Student: The target is a cyclophilin TM1367-like domain-containing protein from Chloroflexota.

Target sequence: MTRIIIISSDSIQLEAELNDTATADAIWNTLPYEARGSTWGDELYFAIPEELNLDLENGQDVVEIGDLGYWPVGNAFCIFFGSTPASTDERPRPASPVTVVGKVLGDATRLREVRAGVLVYVNKKV

Starting nanobody sequence: QVQLQESGGGLVQPGGSLRLSCAASGTDVSDNDVGWYRQAPGKERELVASIDGSDWTLYAESVEGRFTISRDNVKNTLYLQMNSLKPEDTAMYYCRDYGGRSWGQGTQVTVSS

Predicted starting complex, target first:
Amino acid sequence: MTRIIIISSDSIQLEAELNDTATADAIWNTLPYEARGSTWGDELYFAIPEELNLDLENGQDVVEIGDLGYWPVGNAFCIFFGSTPASTDERPRPASPVTVVGKVLGDATRLREVRAGVLVYVNKKV
Amino acid sequence: QVQLQESGGGLVQPGGSLRLSCAASGTDVSDNDVGWYRQAPGKERELVASIDGSDWTLYAESVEGRFTISRDNVKNTLYLQMNSLKPEDTAMYYCRDYGGRSWGQGTQVTVSS
């Protein structure tokens, strides 16, 4: 079953595919919502309005450009589009391990145009 | 244009303290992720501490508990309070505004007997 979400702001709209993790299932069931985005290097993240309280599923401390993450520390949805302040090379490194819950379809580096504090909308594509 | 100007470095004895300042213009430290990096001679530049627009902070393991990053949004200034300094902390310290992809020119910290 393919689950596609739409991540949008005033300046950009991206599609992403959720994977089959239980964490991705939980995230899907919170949609739609809006949140204020924060940036941390080439990572856009925002708090999920509903506390998921999930443990890591195969937690990753290095991810790929375009990956979607669940960060338990902040109860946050994360989108990685390049290196972060924690990175030692070009690969994105979250501040602490995340569950990878999906991947952006297309070019995630378009998120470099998004500023911290922007409203982000997350919707199901049905 | 983003400009970052570090100050507050100097020579200090082991166990001493310094407070580094980074005055910013052309960017708003309250909106972007900003941080301190350091580079010792012959080594790669490394992250020391970062703070983002949500006031979330990250510290390098080697400085956690000894250093504190903070900012003053009215003065548009980033700070690094450095306590219990060790010779290993000797380096050029840089502030960085990740959103503007800018670095300061650096301020030297030397910890020596």

Tutor: All the structures and outcomes here are computed predictions, untested by experiment.

Student: Numbering straight along each chain, is binding better after D33F in the nanobody, or not?

Tutor: Not. It's predicted to be far worse. The binder's Asp33, in CDR1, lies against the target's Trp40 and hydrogen-bonds to the backbone of Gly41. With phenylalanine, no reliable complex emerges. A bulky ring with no polar group probably fits poorly so close to the target's backbone.

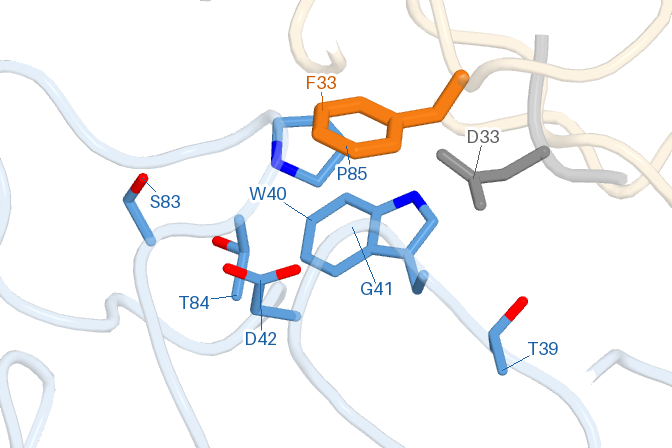
D33F beside the target's Trp40 and Gly41, with the old side chain gray, the new one orange and target residues blue. In every panel, a dashed line is a polar contact in that particular model; the discussion ignores those that don't recur across predictions.

Student: Would the nanobody bind better or worse after D52Y with L58T?

Tutor: Far worse, in the prediction. In CDR2, Asp52 hydrogen-bonds to the target's Tyr45, while Leu58 rests on its Trp40 and Ala95. The variant has no dependable placement. Tyrosine may crowd the site, or threonine may offer too little nonpolar surface, but the effects can't be separated.

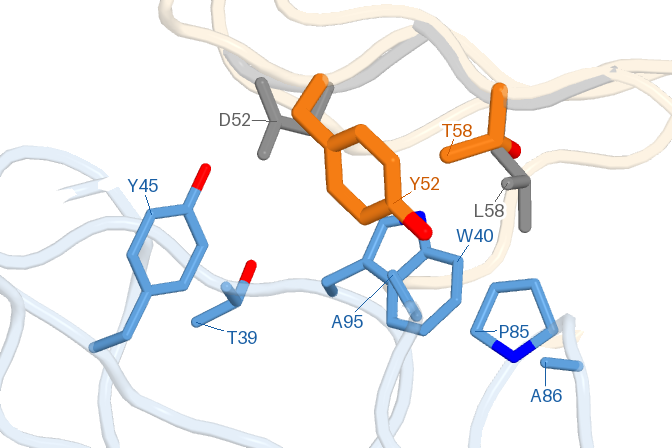
D52Y and L58T laid onto the earlier design's pose, near the target's Trp40, Tyr45 and Ala95.

Student: What is the net effect on binding of W56I?

Tutor: A large predicted loss. Trp56, in CDR2, spreads across the target's Trp40, Trp71 and Ala95, and with isoleucine the binding position becomes uncertain. Both residues are hydrophobic, so this patch may need a flat aromatic face.

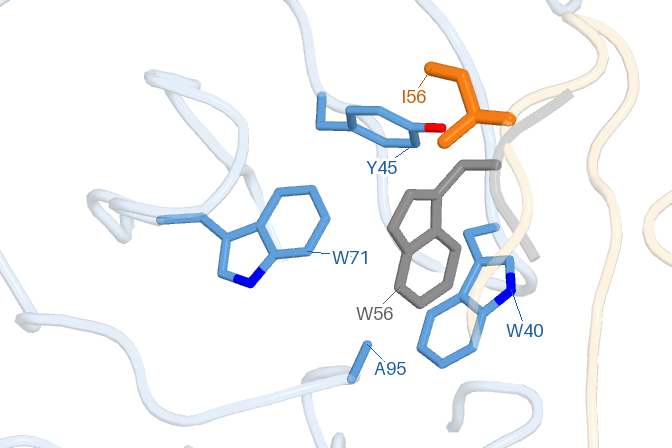
W56I with the target's Trp40, Tyr45, Trp71 and Ala95.

Student: How would you tag L58F: better, worse or tie?

Tutor: Better, as modelled, so it becomes the best design so far. Phe58 touches the same target residues as leucine, Trp40 and Ala95. With no new partner to explain the gain, I infer that the ring covers this nonpolar surface more fully.

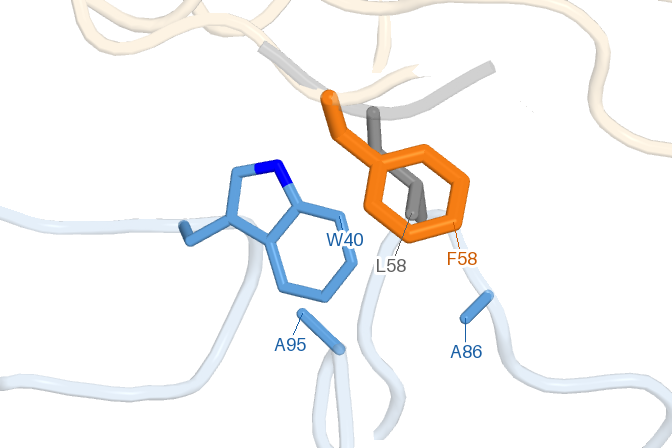
L58F beside the target's Trp40, Ala86 and Ala95.

Student: With Phe58 in place, does D33V improve binding, or not?

Tutor: It doesn't. Predicted binding is much worse, and the nanobody finds no convincing position. Valine is close to aspartate in size, so bulk is an unlikely cause. Its side chain cannot hydrogen-bond, which may matter next to the target's Gly41 backbone.

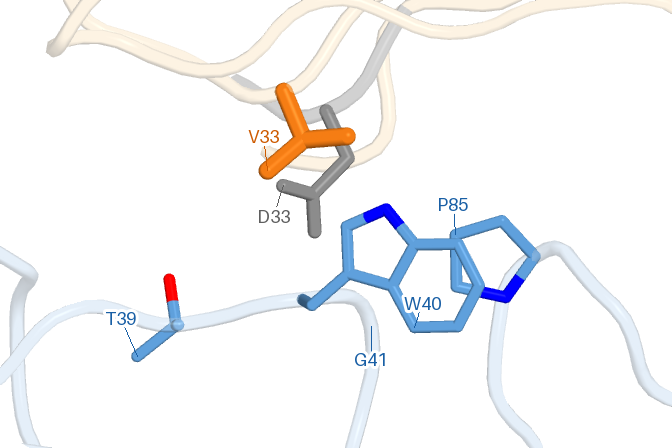
D33V near the target's Thr39, Trp40, Gly41 and Pro85.

Student: Would it bind better or worse after D33L?

Tutor: Much worse, the prediction says, again without a trustworthy complex. Leucine branches at the same carbon as aspartate but ends in methyl groups. Lying against the target's Trp40 is apparently not enough to make this a site for a purely nonpolar residue.

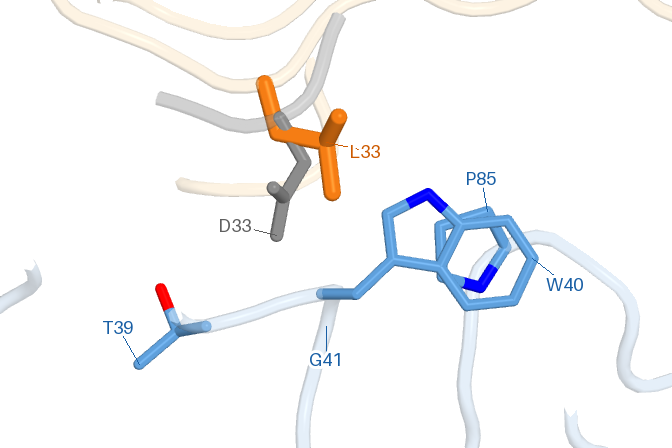
D33L with the target's Thr39, Trp40, Gly41 and Pro85.

Student: What is the net effect of D33Y together with Y98E?

Tutor: A heavy loss in predicted binding, with the pose left unresolved. Tyr98, in CDR3, covers the target's Gly41, Thr84 and Pro85 and hydrogen-bonds to Ser83. Glutamate removes that ring, while tyrosine brings bulk to position 33, where phenylalanine fares badly. Either could be responsible.

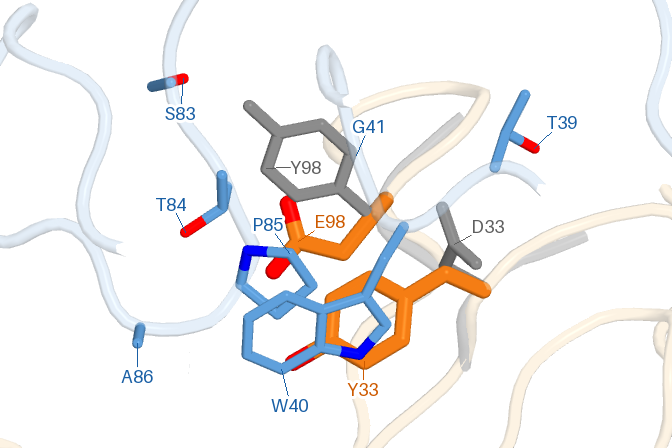
Y98E and D33Y laid onto the earlier design's pose, near the target's Trp40, Gly41, Ser83, Thr84 and Pro85.

Student: Better, worse or tie for F58I with R101E?

Tutor: Worse, by prediction. Arg101, in CDR3, forms a salt bridge with the target's Asp42, whereas glutamate makes no lasting contact. Ile58 keeps the target's Trp40 and Ala95 and reaches Trp71, but the binder's Trp56 trades Trp40 and Ala95 for Tyr45, and its Leu47 leaves the target's Pro85. Both the broken charge pair and the shifted packing could contribute.

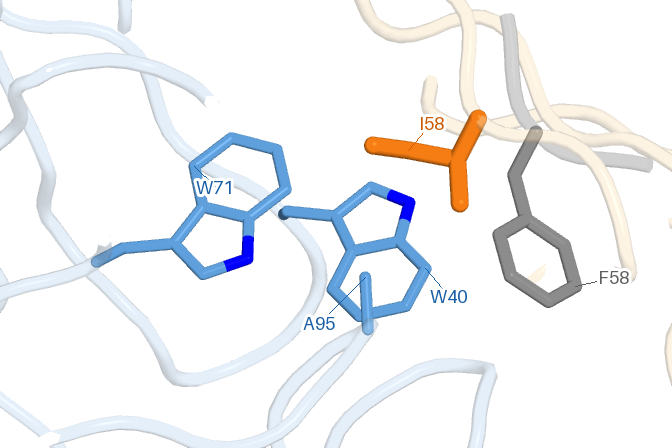
F58I against the target's Trp40, Trp71 and Ala95.

Student: Is binding better after S50L, or not?

Tutor: No, it's expected to be far worse. The binder's Ser50, in CDR2, hydrogen-bonds to the target's Trp40. Leucine lacks the hydroxyl and needs more room, and the complex is no longer placed with any certainty. The space beside Trp40 may be tight.

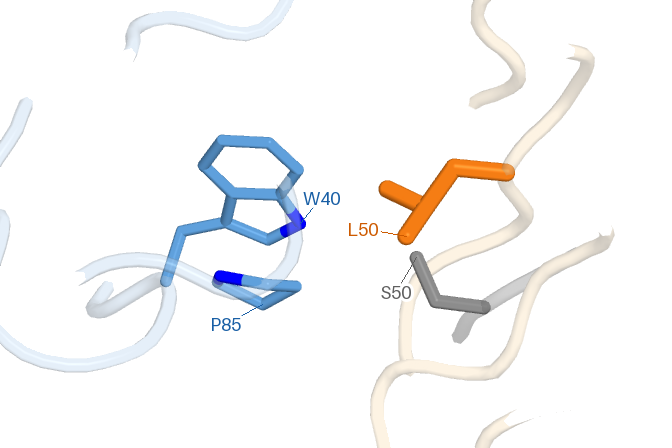
S50L beside the target's Trp40 and Pro85.

Student: Would D33V with S54G make it bind better or worse?

Tutor: Far worse, as computed, with no credible pose. Glycine removes the hydroxyl of CDR2's Ser54, which hydrogen-bonds to the target's Ser38. But D33V alone already does this badly, so we learn little about position 54.

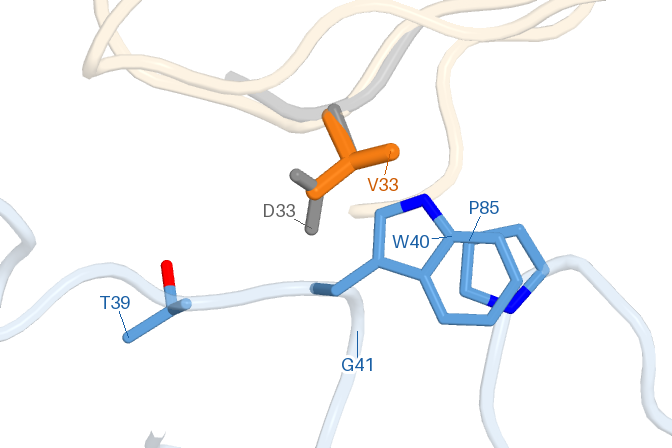
D33V among the target's Thr39, Trp40, Gly41 and Pro85.

Student: What does D33T do to binding overall?

Tutor: It brings a predicted net gain, and joins Phe58 in the best design so far. Thr33 keeps the contact with the target's Trp40 and the hydrogen bond to the Gly41 backbone, then adds a bond to the Thr39 backbone and packing against Pro85. The binder's Tyr98 also picks up a bond to the target's Thr84 backbone. Threonine is shaped like valine, with a hydroxyl replacing a methyl, so the position seems to want a side chain that is both compact and polar.

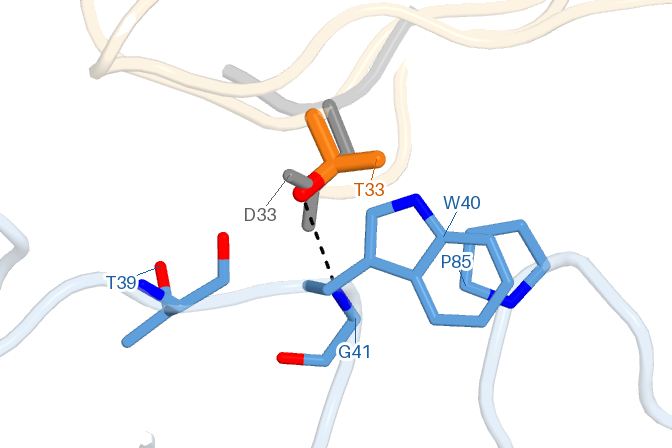
D33T with the target's Thr39, Trp40, Gly41 and Pro85.

Student: Which tag goes on S50D with R101H: better, worse or tie?

Tutor: Worse, by a wide predicted margin, and no reliable arrangement appears. Ser50 now touches the target's Pro85 as well as bonding to Trp40, so aspartate would put a charge in largely nonpolar surroundings. Histidine, shorter than arginine and mostly neutral, is unlikely to keep the salt bridge to the target's Asp42. The blame can't be divided.

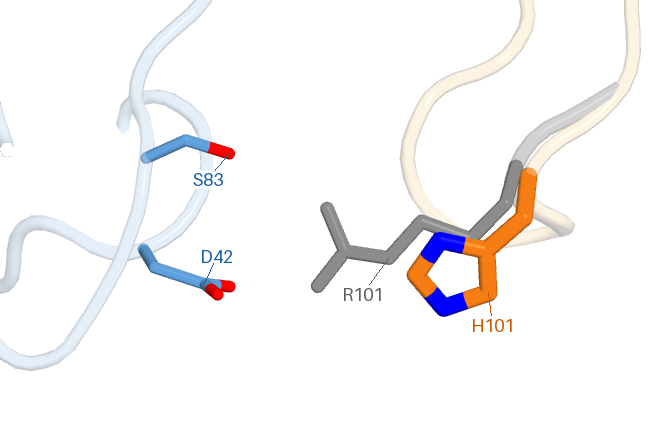
R101H laid onto the earlier design's pose, near the target's Asp42 and Ser83.

Student: Is binding better after Y98W, or not?

Tutor: Better, yes, in the prediction, and Trp98 is carried forward. Like tyrosine, it lies over the target's Gly41, Thr84 and Pro85, but its backbone hydrogen-bond partner is Ser83 instead of Thr84. The broader ring plausibly covers this loop surface better while still offering a hydrogen-bond donor.

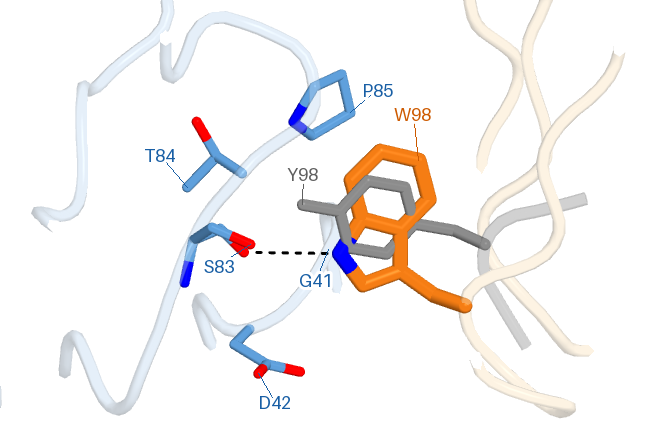
Y98W against the target's Gly41, Ser83, Thr84 and Pro85.

Student: Would the nanobody bind better or worse after R96S?

Tutor: Far worse, according to the prediction. Arg96, in CDR3, only grazes the target's Ser83 and Thr84, and serine makes no stable contact. The binder's Tyr37 gains the target's Pro85, while its Thr33 loses packing on Gly41 and its Arg101 on Arg112. These small shifts hardly explain the drop. Arg96 may help hold the binder's own loops in shape.

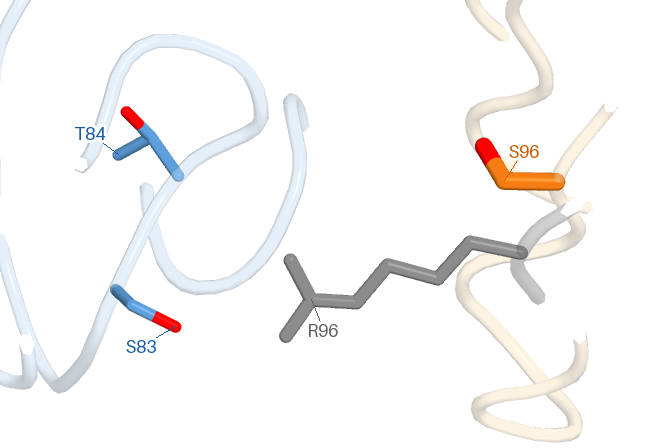
R96S near the target's Ser83 and Thr84.

Student: What is the net effect of T33E?

Tutor: A large computed loss, although Glu33 still hydrogen-bonds to the target's Thr39 and to the backbone of Trp40 and Gly41. It gives up packing against Gly41 and Pro85. The binder's Ser50 also leaves Pro85 and its Trp98 loses the bond to Ser83, while its Leu47 gains Trp40 and Ala86. Since aspartate is tolerated here, I suspect the extra length forces a poorer fit.

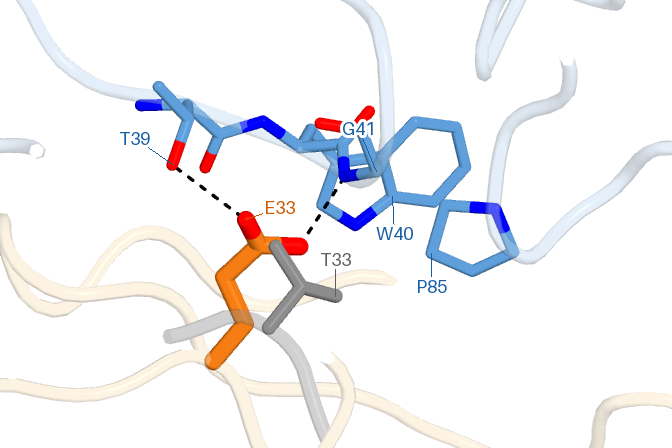
T33E beside the target's Thr39, Trp40, Gly41 and Pro85.

Student: Better, worse or tie for G99R?

Tutor: A predicted tie, so Gly99 stays. This CDR3 glycine has no regular partner on the target. Arginine reaches the target's Arg115 and lies against it, but that brings positive charges together. Any benefit from packing may be cancelled by repulsion.

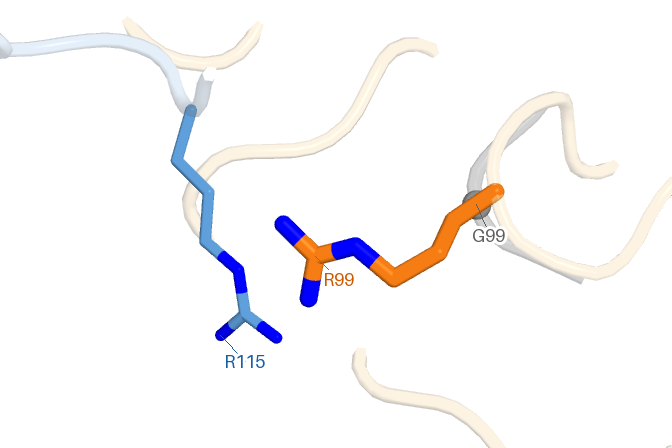
G99R next to the target's Arg115.

Student: Does D52N with W56F improve binding, or not?

Tutor: It does, as modelled, and both mutations enter the best design so far. Asn52 keeps aspartate's packing on the target's Trp40 and its bond to Tyr45, and adds a hydrogen bond to the Thr39 backbone. Phe56 holds Trp40 and Ala95 but lets go of Trp71. The binder's Phe58 extends to the target's Pro85 and Ala86, while its Tyr37 and Ser50 lose hydrogen bonds to Pro85 and Trp40, respectively. This variant alone can't say which mutation helps.

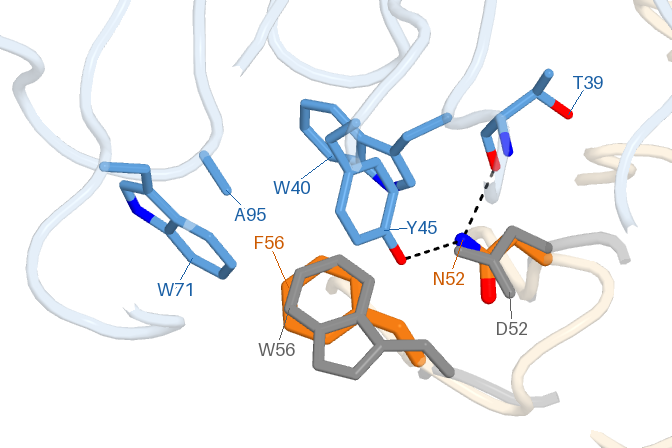
W56F and D52N with the target's Thr39, Trp40, Tyr45, Trp71 and Ala95.

Student: Would it bind better or worse after N52D, keeping Phe56?

Tutor: Worse, in the prediction, so Asn52 stays. Aspartate retains the target's Trp40 and Tyr45 but loses the bond to the Thr39 backbone. Asparagine's amide can donate a hydrogen bond to a backbone carbonyl, which a carboxylate cannot, and that probably explains the preference. This supports Asn52 in its own right, while leaving the contribution of W56F open.

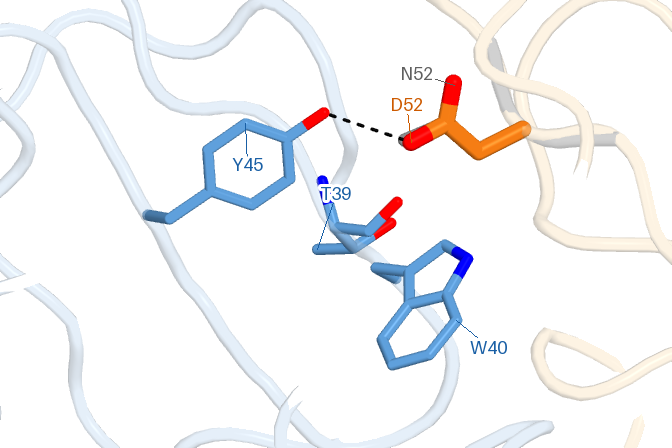
N52D near the target's Thr39, Trp40 and Tyr45.

Student: What is the net effect of R101E by itself?

Tutor: A net loss in predicted binding. Arg101 pairs with the target's Asp42 and also lies against its like-charged Arg112. Glutamate might seem a good partner for Arg112, but it settles against neither residue. The salt bridge appears to be worth more than the repulsion costs.

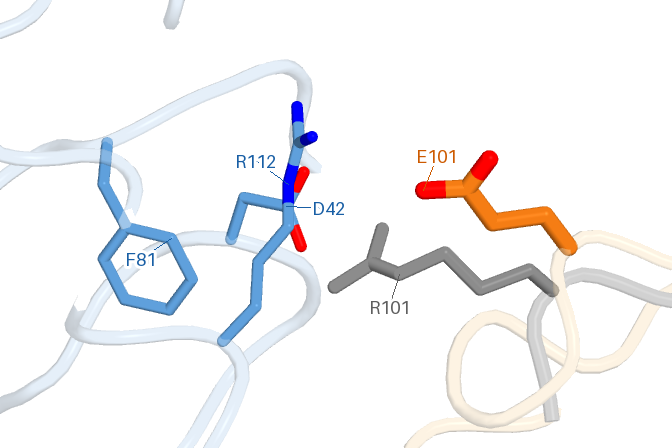
R101E with the target's Asp42, Phe81 and Arg112.

Student: Which design comes out best overall?

Tutor: The one carrying D33T, D52N, W56F, L58F and Y98W. It is predicted to bind far better than the starting nanobody, with a confidently modelled interface.

Final sequence: QVQLQESGGGLVQPGGSLRLSCAASGTDVSDNTVGWYRQAPGKERELVASINGSDFTFYAESVEGRFTISRDNVKNTLYLQMNSLKPEDTAMYYCRDWGGRSWGQGTQVTVSS

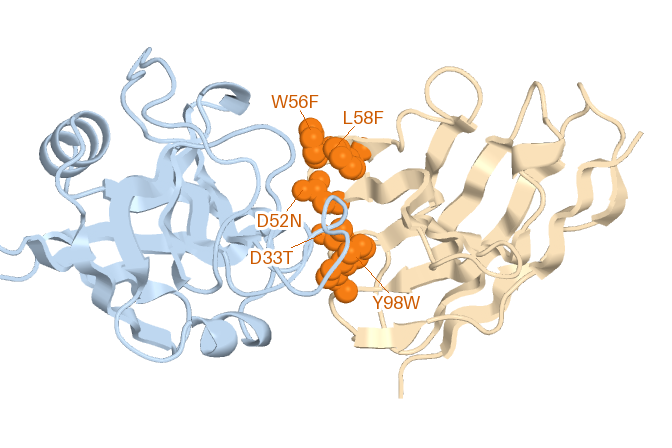
The whole final complex, with the target pale blue, the binder pale orange and the side chains that differ from the start as orange spheres.

Student: So what does this target want from a binder?

Tutor: The predictions favor aromatic cover around the target's Trp40 and Pro85. The binder's Phe56 and Phe58 lie over Trp40 and Ala95, and its Trp98 over Gly41, Thr84 and Pro85. Tryptophan also serves at position 56, so a ring seems to be the requirement there.

They also favor compact polar residues facing the target's backbone: Thr33 for Thr39 and Gly41, and Asn52 for Thr39 along with the Tyr45 side chain. The binder's Arg101 supplies a positive partner for the target's Asp42, and Ser50 and Arg96 are best retained. Its Leu47 touches the target's Pro85 and its Ser54 bonds to Ser38, though neither is varied alone.

They disfavor a purely nonpolar or long side chain at binder position 33, leucine at 50, isoleucine at 56, serine at 96 and glutamate at 101. Arginine at 99 adds contact with no predicted benefit.